# Shaping a minibinder against bacterial NADH-quinone oxidoreductase

Picture a stretch of β-sheet with helices beside it and loops around its rim, where exposed hydrophobic side chains lie among charged ones. This is the surface of bacterial NADH-quinone oxidoreductase that our 66-residue minibinder covers, using two helices and a loop.

Here is the target: MTPDRAISLIQERFGLQAAGEGRSLTVEQLPVERWEEFFGFAKDTLGCRFFSFLTAVDWKEQGLEVVCRVENLDAGVGILAKCRLGADPRCPTLTRLYRGADWMERECYDMFGVRFDGHPDLRRILLAQDWEGHPLRKDYAVDTPHAPYR

And here is the starting binder: MTRKQLKRYFSRYRIGIAEYYYKRGMFGDAFELFSKFGNPELNDYTDEDLEEMIKELKEIYKKLYQ

Predicted complex (target, then binder):
Amino acid sequence: MTPDRAISLIQERFGLQAAGEGRSLTVEQLPVERWEEFFGFAKDTLGCRFFSFLTAVDWKEQGLEVVCRVENLDAGVGILAKCRLGADPRCPTLTRLYRGADWMERECYDMFGVRFDGHPDLRRILLAQDWEGHPLRKDYAVDTPHAPYR
Amino acid sequence: MTRKQLKRYFSRYRIGIAEYYYKRGMFGDAFELFSKFGNPELNDYTDEDLEEMIKELKEIYKKLYQ
Repeated sequence: MTPDRAISLIQERFGLQAAGEGRSLTVEQLPVERWEEFFGFAKDTLGCRFFSFLTAVDWKEQGLEVVCRVENLDAGVGILAKCRLGADPRCPTLTRLYRGADWMERECYDMFGVRFDGHPDLRRILLAQDWEGHPLRKDYAVDTPHAPYR
Repeated sequence: MTRKQLKRYFSRYRIGIAEYYYKRGMFGDAFELFSKFGNPELNDYTDEDLEEMIKELKEIYKKLYQ
């Protein structure tokens, strides 16, 4: 697997452009409904068996973005895919493909409110379940009440 | 601090730093951050470990965000 081959395969299968410098490729604006399918392809066809990270970014009025990086360690080819979410931020879980996604999806749910459809145990791990709001979102108000810790 | 509070501060700084790196295309730095400051449950971090890591994360955060 080479970067040029990975670019060609992504374009051929998904009609998406992968671009980047050297061995690190980025896929912008991956449709959310193809998120799991894309990473299944990255794992099985591109050989990206190594889970690097998953996180979310708050772009304020532009909404939340989920990003996930995986890598083919033997080829040294990394794929970063980016997905913009709607007002009701939902994303398919990657936990069936990568065990490392479990904790990072739970963190994103807790801190940003991204719901990962199909996650086996999606509950708040850092805050009480009745905690109002998501403290890393840019719209988290300073006057939002906080439940006492128990 | 309770362990839950320690994990909360740990994640807040860690994710905030990762957001800084991501917005600047520094994906290697984001990967290294998550490797060094990983999942506390999978890496068996003690409360003392978390306290030390939070101090380090705060220094990084201050440096990046001034």

All structures and outcomes here are computed predictions, and real binding may differ. We build each mutant on the baseline, the best design so far, and carry its substitutions forward only if it ranks higher.

## 1. S11H/F34S

In the binder's first helix, Ser11 hydrogen-bonds to target Glu107; in the second, Phe34 rests on target Phe53 and Met104. Carrying S11H/F34S, the binder is predicted to be weaker than the baseline. It can no longer be placed reliably on the target, and we cannot say which substitution is responsible.

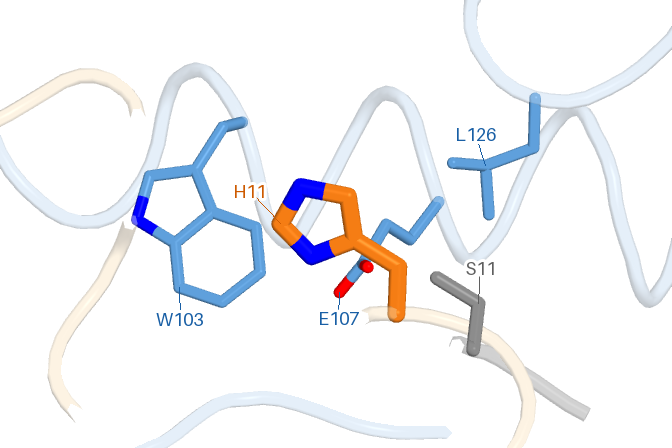
S11H, with the old side chain gray, the new one orange, and target Trp103, Glu107 and Leu126 blue. Throughout, dashed lines are the polar contacts of just the one model drawn; the text goes by what most predictions agree on, which may be fewer bonds.

## 2. F31I

Phe31, on the binder's second helix, lies against target Phe50 and Ser52. In predicted binding, the F31I mutant is improved, and we keep it. Isoleucine meets target Arg69, while binder Lys7 reaches target Trp103 and binder Glu41 pairs with target Arg106. The smaller side chain may let the whole binder settle differently.

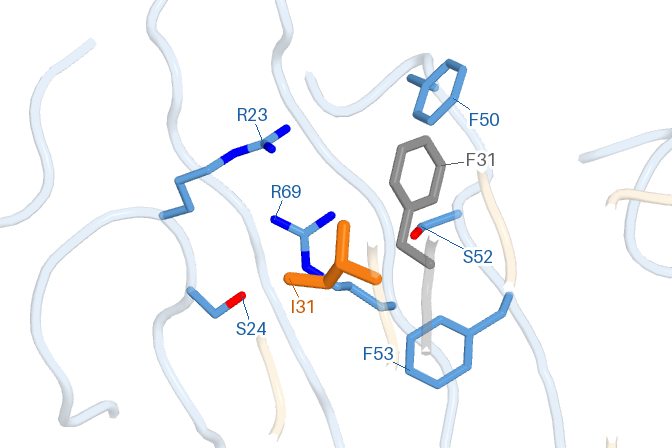
F31I among target Phe50, Ser52 and Arg69.

## 3. E41V

Binder Glu41, in the loop, makes that salt bridge and touches target Trp103, but also sits near the target's negative Asp102. With E41V in place, we expect about the same binding. Valine retains only the Trp103 contact, so losing an attraction and a repulsion together may cancel out.

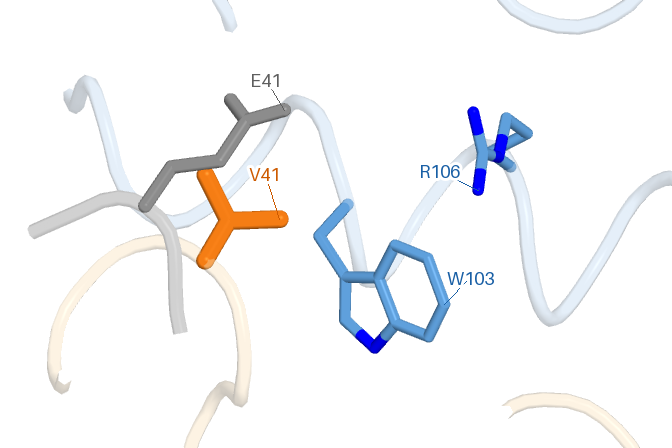
E41V beside target Trp103 and Arg106.

## 4. F34M

Now binder Phe34, which spans target Phe53 and Met104, changes alone. Carrying F34M, the binder is modelled as weaker. Methionine reaches only Phe53, the binder shifts, and its Glu41 salt bridge disappears. A rigid ring probably fills this site better than a flexible chain.

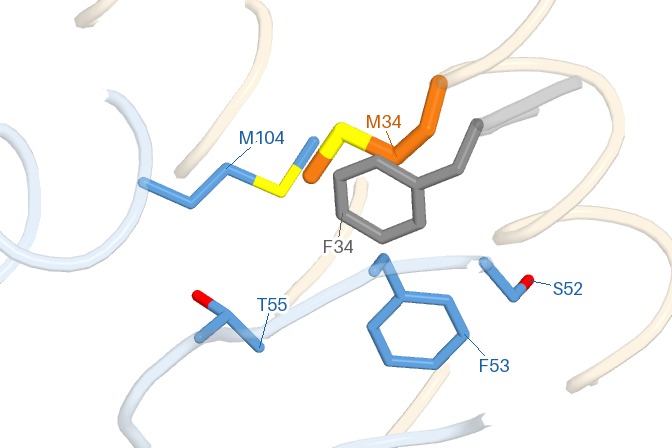
F34M with target Phe53, Thr55 and Met104.

## 5. R14L/F34A

Arg14, on the binder's first helix, forms a salt bridge with target Glu107, while Phe34 covers the same hydrophobic patch as before. Computed binding for R14L/F34A is severely impaired, with no dependable placement. Removing both a charge pair and a ring probably explains this, though we cannot separate their shares.

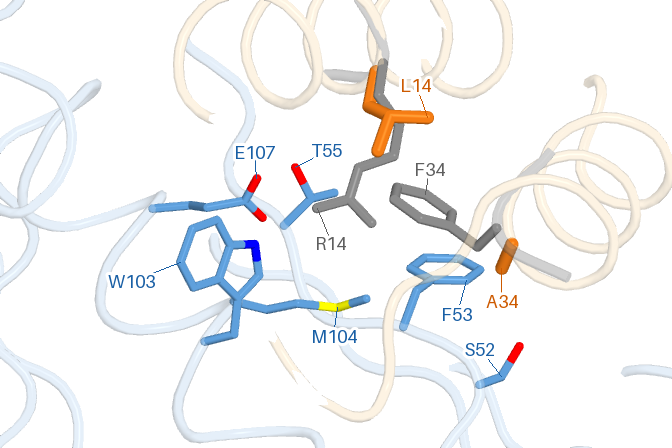
R14L/F34A laid onto the earlier design's pose, near target Phe53, Met104 and Glu107.

## 6. G28D

Gly28, on the binder's second helix, has no lasting contact with the target. With G28D in place, the binder is predicted to bind better, giving us a new baseline. Aspartate lies against target Gly22 and Arg23, making hydrogen bonds and a salt bridge with the latter. These additions seem to outweigh a lost hydrogen bond between binder Tyr22 and target Lys82.

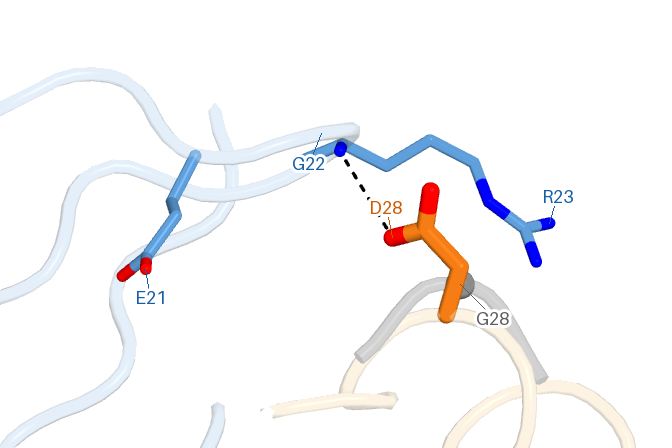
G28D next to target Glu21, Gly22 and Arg23.

## 7. L6V/K23I

On the binder's first helix, Leu6 has no regular target partner, whereas Lys23 lies across target Val57 and Trp59 and hydrogen-bonds to the Asp58 backbone. Carrying L6V/K23I, the binder is expected to be far weaker, and its position becomes uncertain. Isoleucine cannot make that side-chain hydrogen bond, but Val6 could also be responsible.

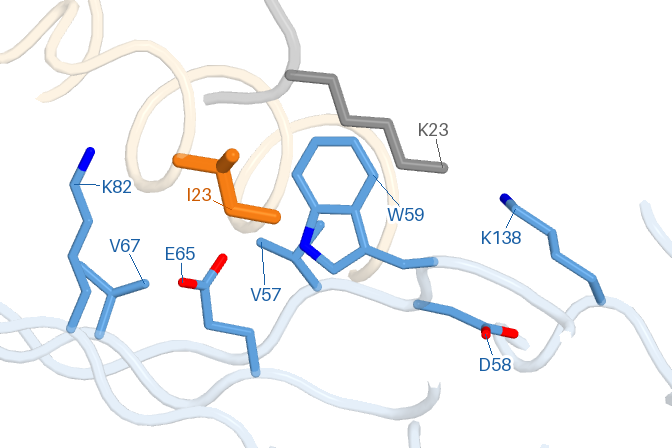
K23I laid onto the earlier design's pose, near target Val57, Asp58 and Trp59.

## 8. L6G

Here we change only binder Leu6, which does not steadily touch the target. In predicted binding, L6G is greatly impaired. Glycine makes no steady contact either, and although binder Arg12 gains target Tyr149, contacts do not explain the drop. Leucine may support the binder's own fold: both glycine and valine are smaller and poorer helix formers.

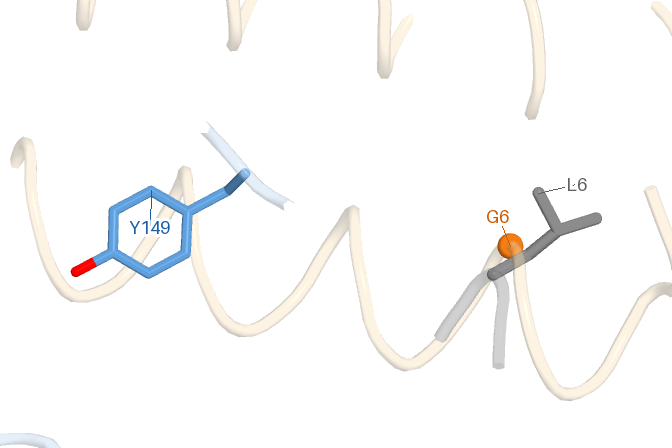
L6G, shown with target Tyr149.

## 9. R8F/Y9I

Along the same binder helix, Arg8 leans on target Trp131 and Tyr9 grazes target Pro148. With R8F/Y9I in place, modelled binding is better, so both go forward. Phe8 meets target Met111 and Tyr149, while Ile9 finds no consistent partner. Hydrophobic packing by the new ring is a plausible cause, although neither substitution is tested alone.

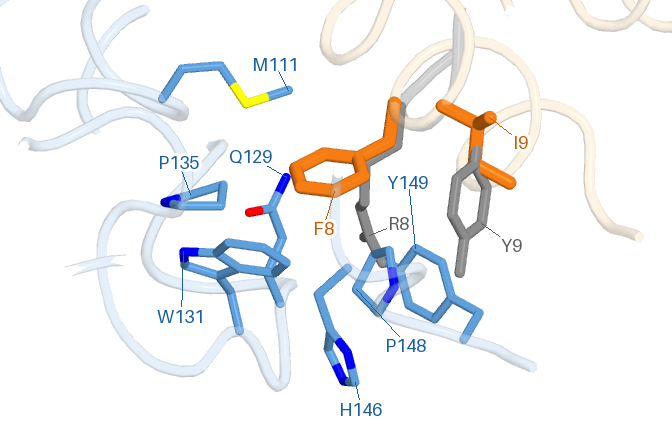
R8F/Y9I among target Met111, Trp131, Pro148 and Tyr149.

## 10. F10V/I31T

The binder's first-helix Phe10 touches target Trp103, and its Ile31 sits against target Arg23 and Arg69. Carrying F10V/I31T, the binder is predicted to be much weaker. Val10 loses the tryptophan, and Thr31 trades both arginines for target Ser52. Lost nonpolar packing on either helix could account for this.

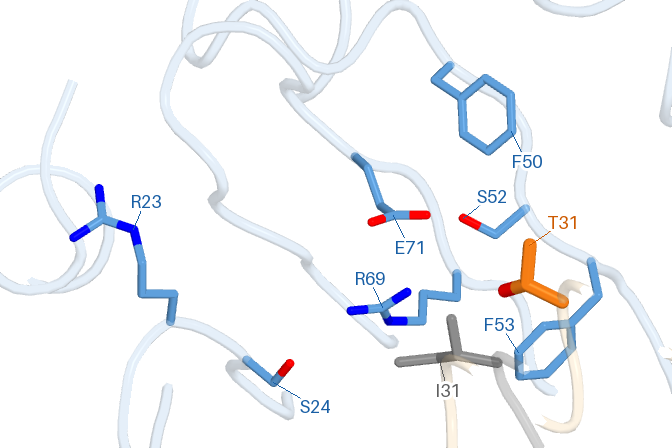
I31T with target Arg23, Ser52 and Arg69.

## 11. F8Y

We return to binder Phe8, resting on target Met111 and Tyr149. As for computed binding, F8Y is essentially unchanged, so phenylalanine stays. Tyrosine keeps both partners and adds target Leu126 and Leu127. The hydroxyl appears tolerated, but more contacts need not mean a better design.

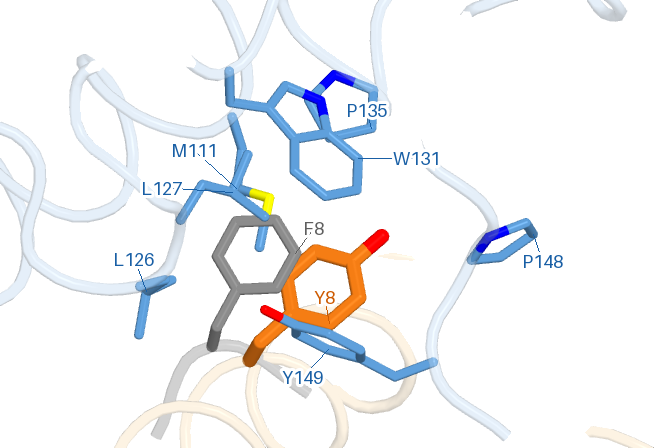
F8Y among target Met111, Leu126, Leu127 and Tyr149.

## 12. Y22L

Late in the first helix, binder Tyr22 contacts target Val57, Trp59, Val67 and Lys82, and hydrogen-bonds to Glu65. With Y22L in place, we expect better binding, and this becomes the baseline. Leucine nestles against target Phe53, Val57 and Val67. Its fit to this nonpolar patch of sheet apparently outweighs the lost hydrogen bond.

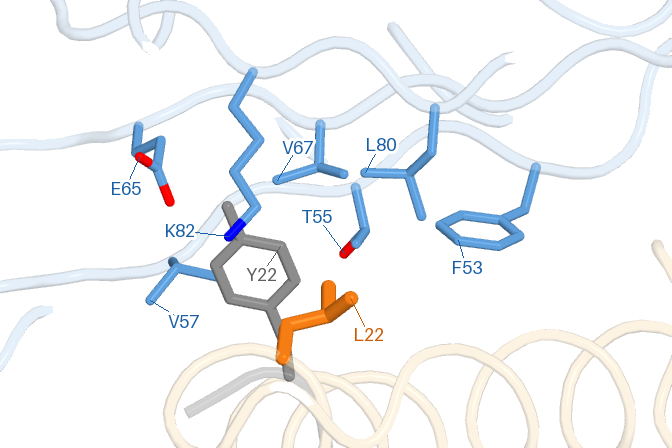
Y22L with target Phe53, Val57, Glu65 and Val67.

## 13. I9Y

Binder Ile9 now just brushes target Tyr149. Carrying I9Y, the binder is predicted to be about level with the baseline. Tyrosine touches Tyr149 and hydrogen-bonds to its backbone, but binder Phe8 loses target Pro135, perhaps offsetting the gain.

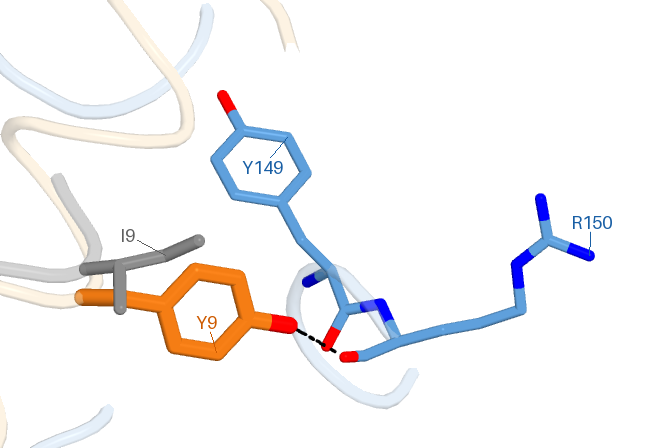
I9Y beside target Tyr149 and Arg150.

## 14. F8I/I15M

Binder Phe8 contacts target Met111 and Pro135; two turns along, Ile15 sits among target Glu107, Met111, Phe112 and Leu136. In modelled binding, F8I/I15M is about unchanged. Ile8 moves to target Leu126 and Tyr149, while Met15 keeps the old partners and adds target Cys108. Both sites may accept other hydrophobic shapes, unless opposite effects are cancelling.

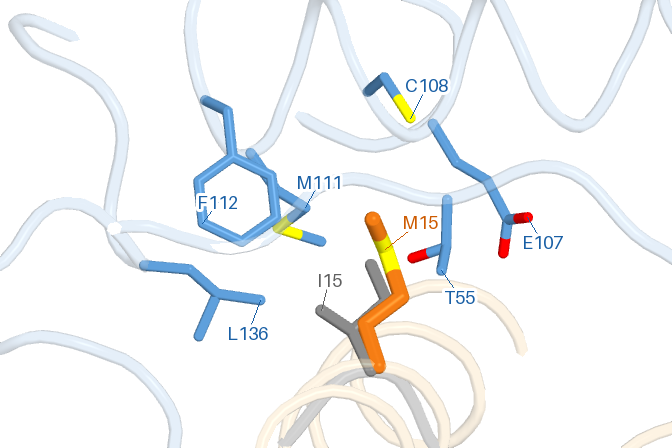
I15M among target Cys108, Met111, Phe112 and Leu136.

## 15. K4E/F27Y

Binder Lys4, early in the first helix, has no steady target partner, while second-helix Phe27 touches target Glu21, Thr26, Leu80 and Lys82. With K4E/F27Y in place, predicted binding is much the same. Glu4 skims target Ile125 and Leu126, and Tyr27 adds a hydrogen bond to Lys82. That bond may merely replace one with water.

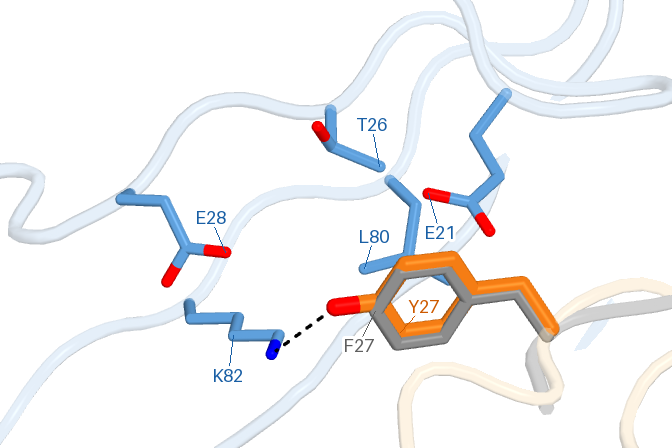
F27Y with target Glu21, Thr26, Leu80 and Lys82.

## 16. F27N/I31V

Now we shrink binder Phe27, over target Thr26 and Leu80, together with Ile31, against target Arg23 and Arg69. Carrying F27N/I31V, the binder is expected to roughly match the baseline. Asn27 hydrogen-bonds to Thr26 and still touches Leu80, and Val31 keeps both arginines. The polar bond may compensate for reduced packing.

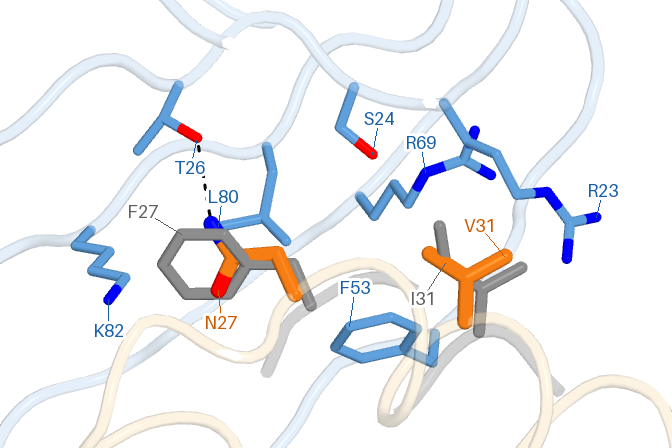
F27N/I31V near target Arg23, Thr26, Arg69 and Leu80.

## 17. K7L/E19N

In the binder's first helix, Lys7 currently lacks a stable contact. Binder Glu19 touches target Val57, hydrogen-bonds to the Asp58 backbone and forms a salt bridge with Lys138. In predicted binding, K7L/E19N is improved, and we keep both.

Leu7 only grazes target Trp103 and Leu126. Asn19 gives up the salt bridge but bonds to the backbone of both target Ala56 and Asp58, while binder Glu41 regains target Arg106. An amide, able to donate and accept hydrogen bonds, may suit this strand, though we cannot credit it alone.

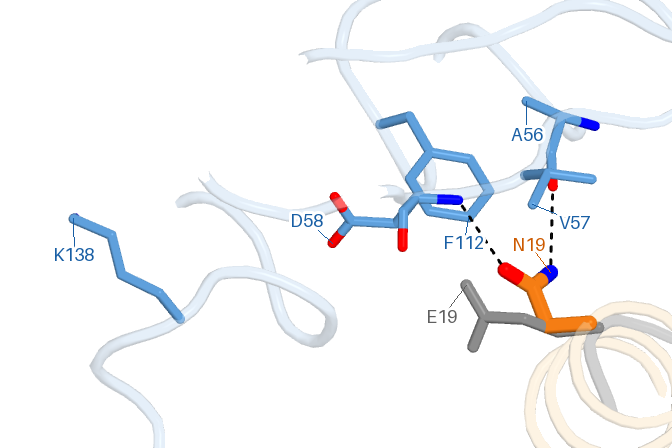
E19N beside target Ala56, Val57, Asp58 and Lys138.

## What this target asks of a binder

The best design combines K7L/R8F/Y9I/E19N/Y22L/G28D/F31I. It has a confidently modelled interface and is predicted to bind far better than the start.

Here is its sequence: MTRKQLLFIFSRYRIGIANYYLKRGMFDDAIELFSKFGNPELNDYTDEDLEEMIKELKEIYKKLYQ

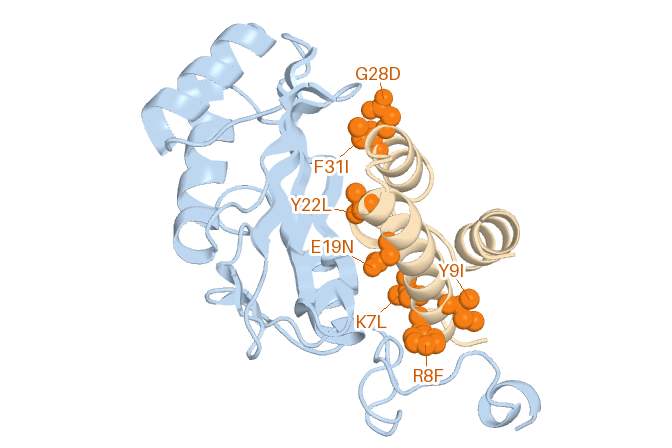
The final complex, with the target pale blue, the binder pale orange and side chains that differ from the start as orange spheres.

On the binder's first helix, the predictions favor hydrophobic side chains at positions 8 and 15, around target Met111, and leucine at 22, against target Phe53, Val57 and Val67. Polar groups accompany them: binder Ser11 and Arg14 engage target Glu107, while binder Asn19 and Lys23 bond to the target's strand backbone.

On the second helix, they favor aspartate at 28 facing target Arg23, a compact aliphatic residue at 31, and phenylalanine at 34 spanning target Phe53 and Met104. Binder Glu32 also pairs with Arg23, and loop residues 39 to 41 cover target Trp103. Positions 9, 27 and 41 appear to allow some variety.

The predictions argue against replacing binder Phe34 or putting glycine at 6, even though Leu6 makes no steady target contact. Less certainly, because these come only in pairs, they also discourage disturbing Phe10, Ser11, Arg14 or Lys23, or making position 31 polar.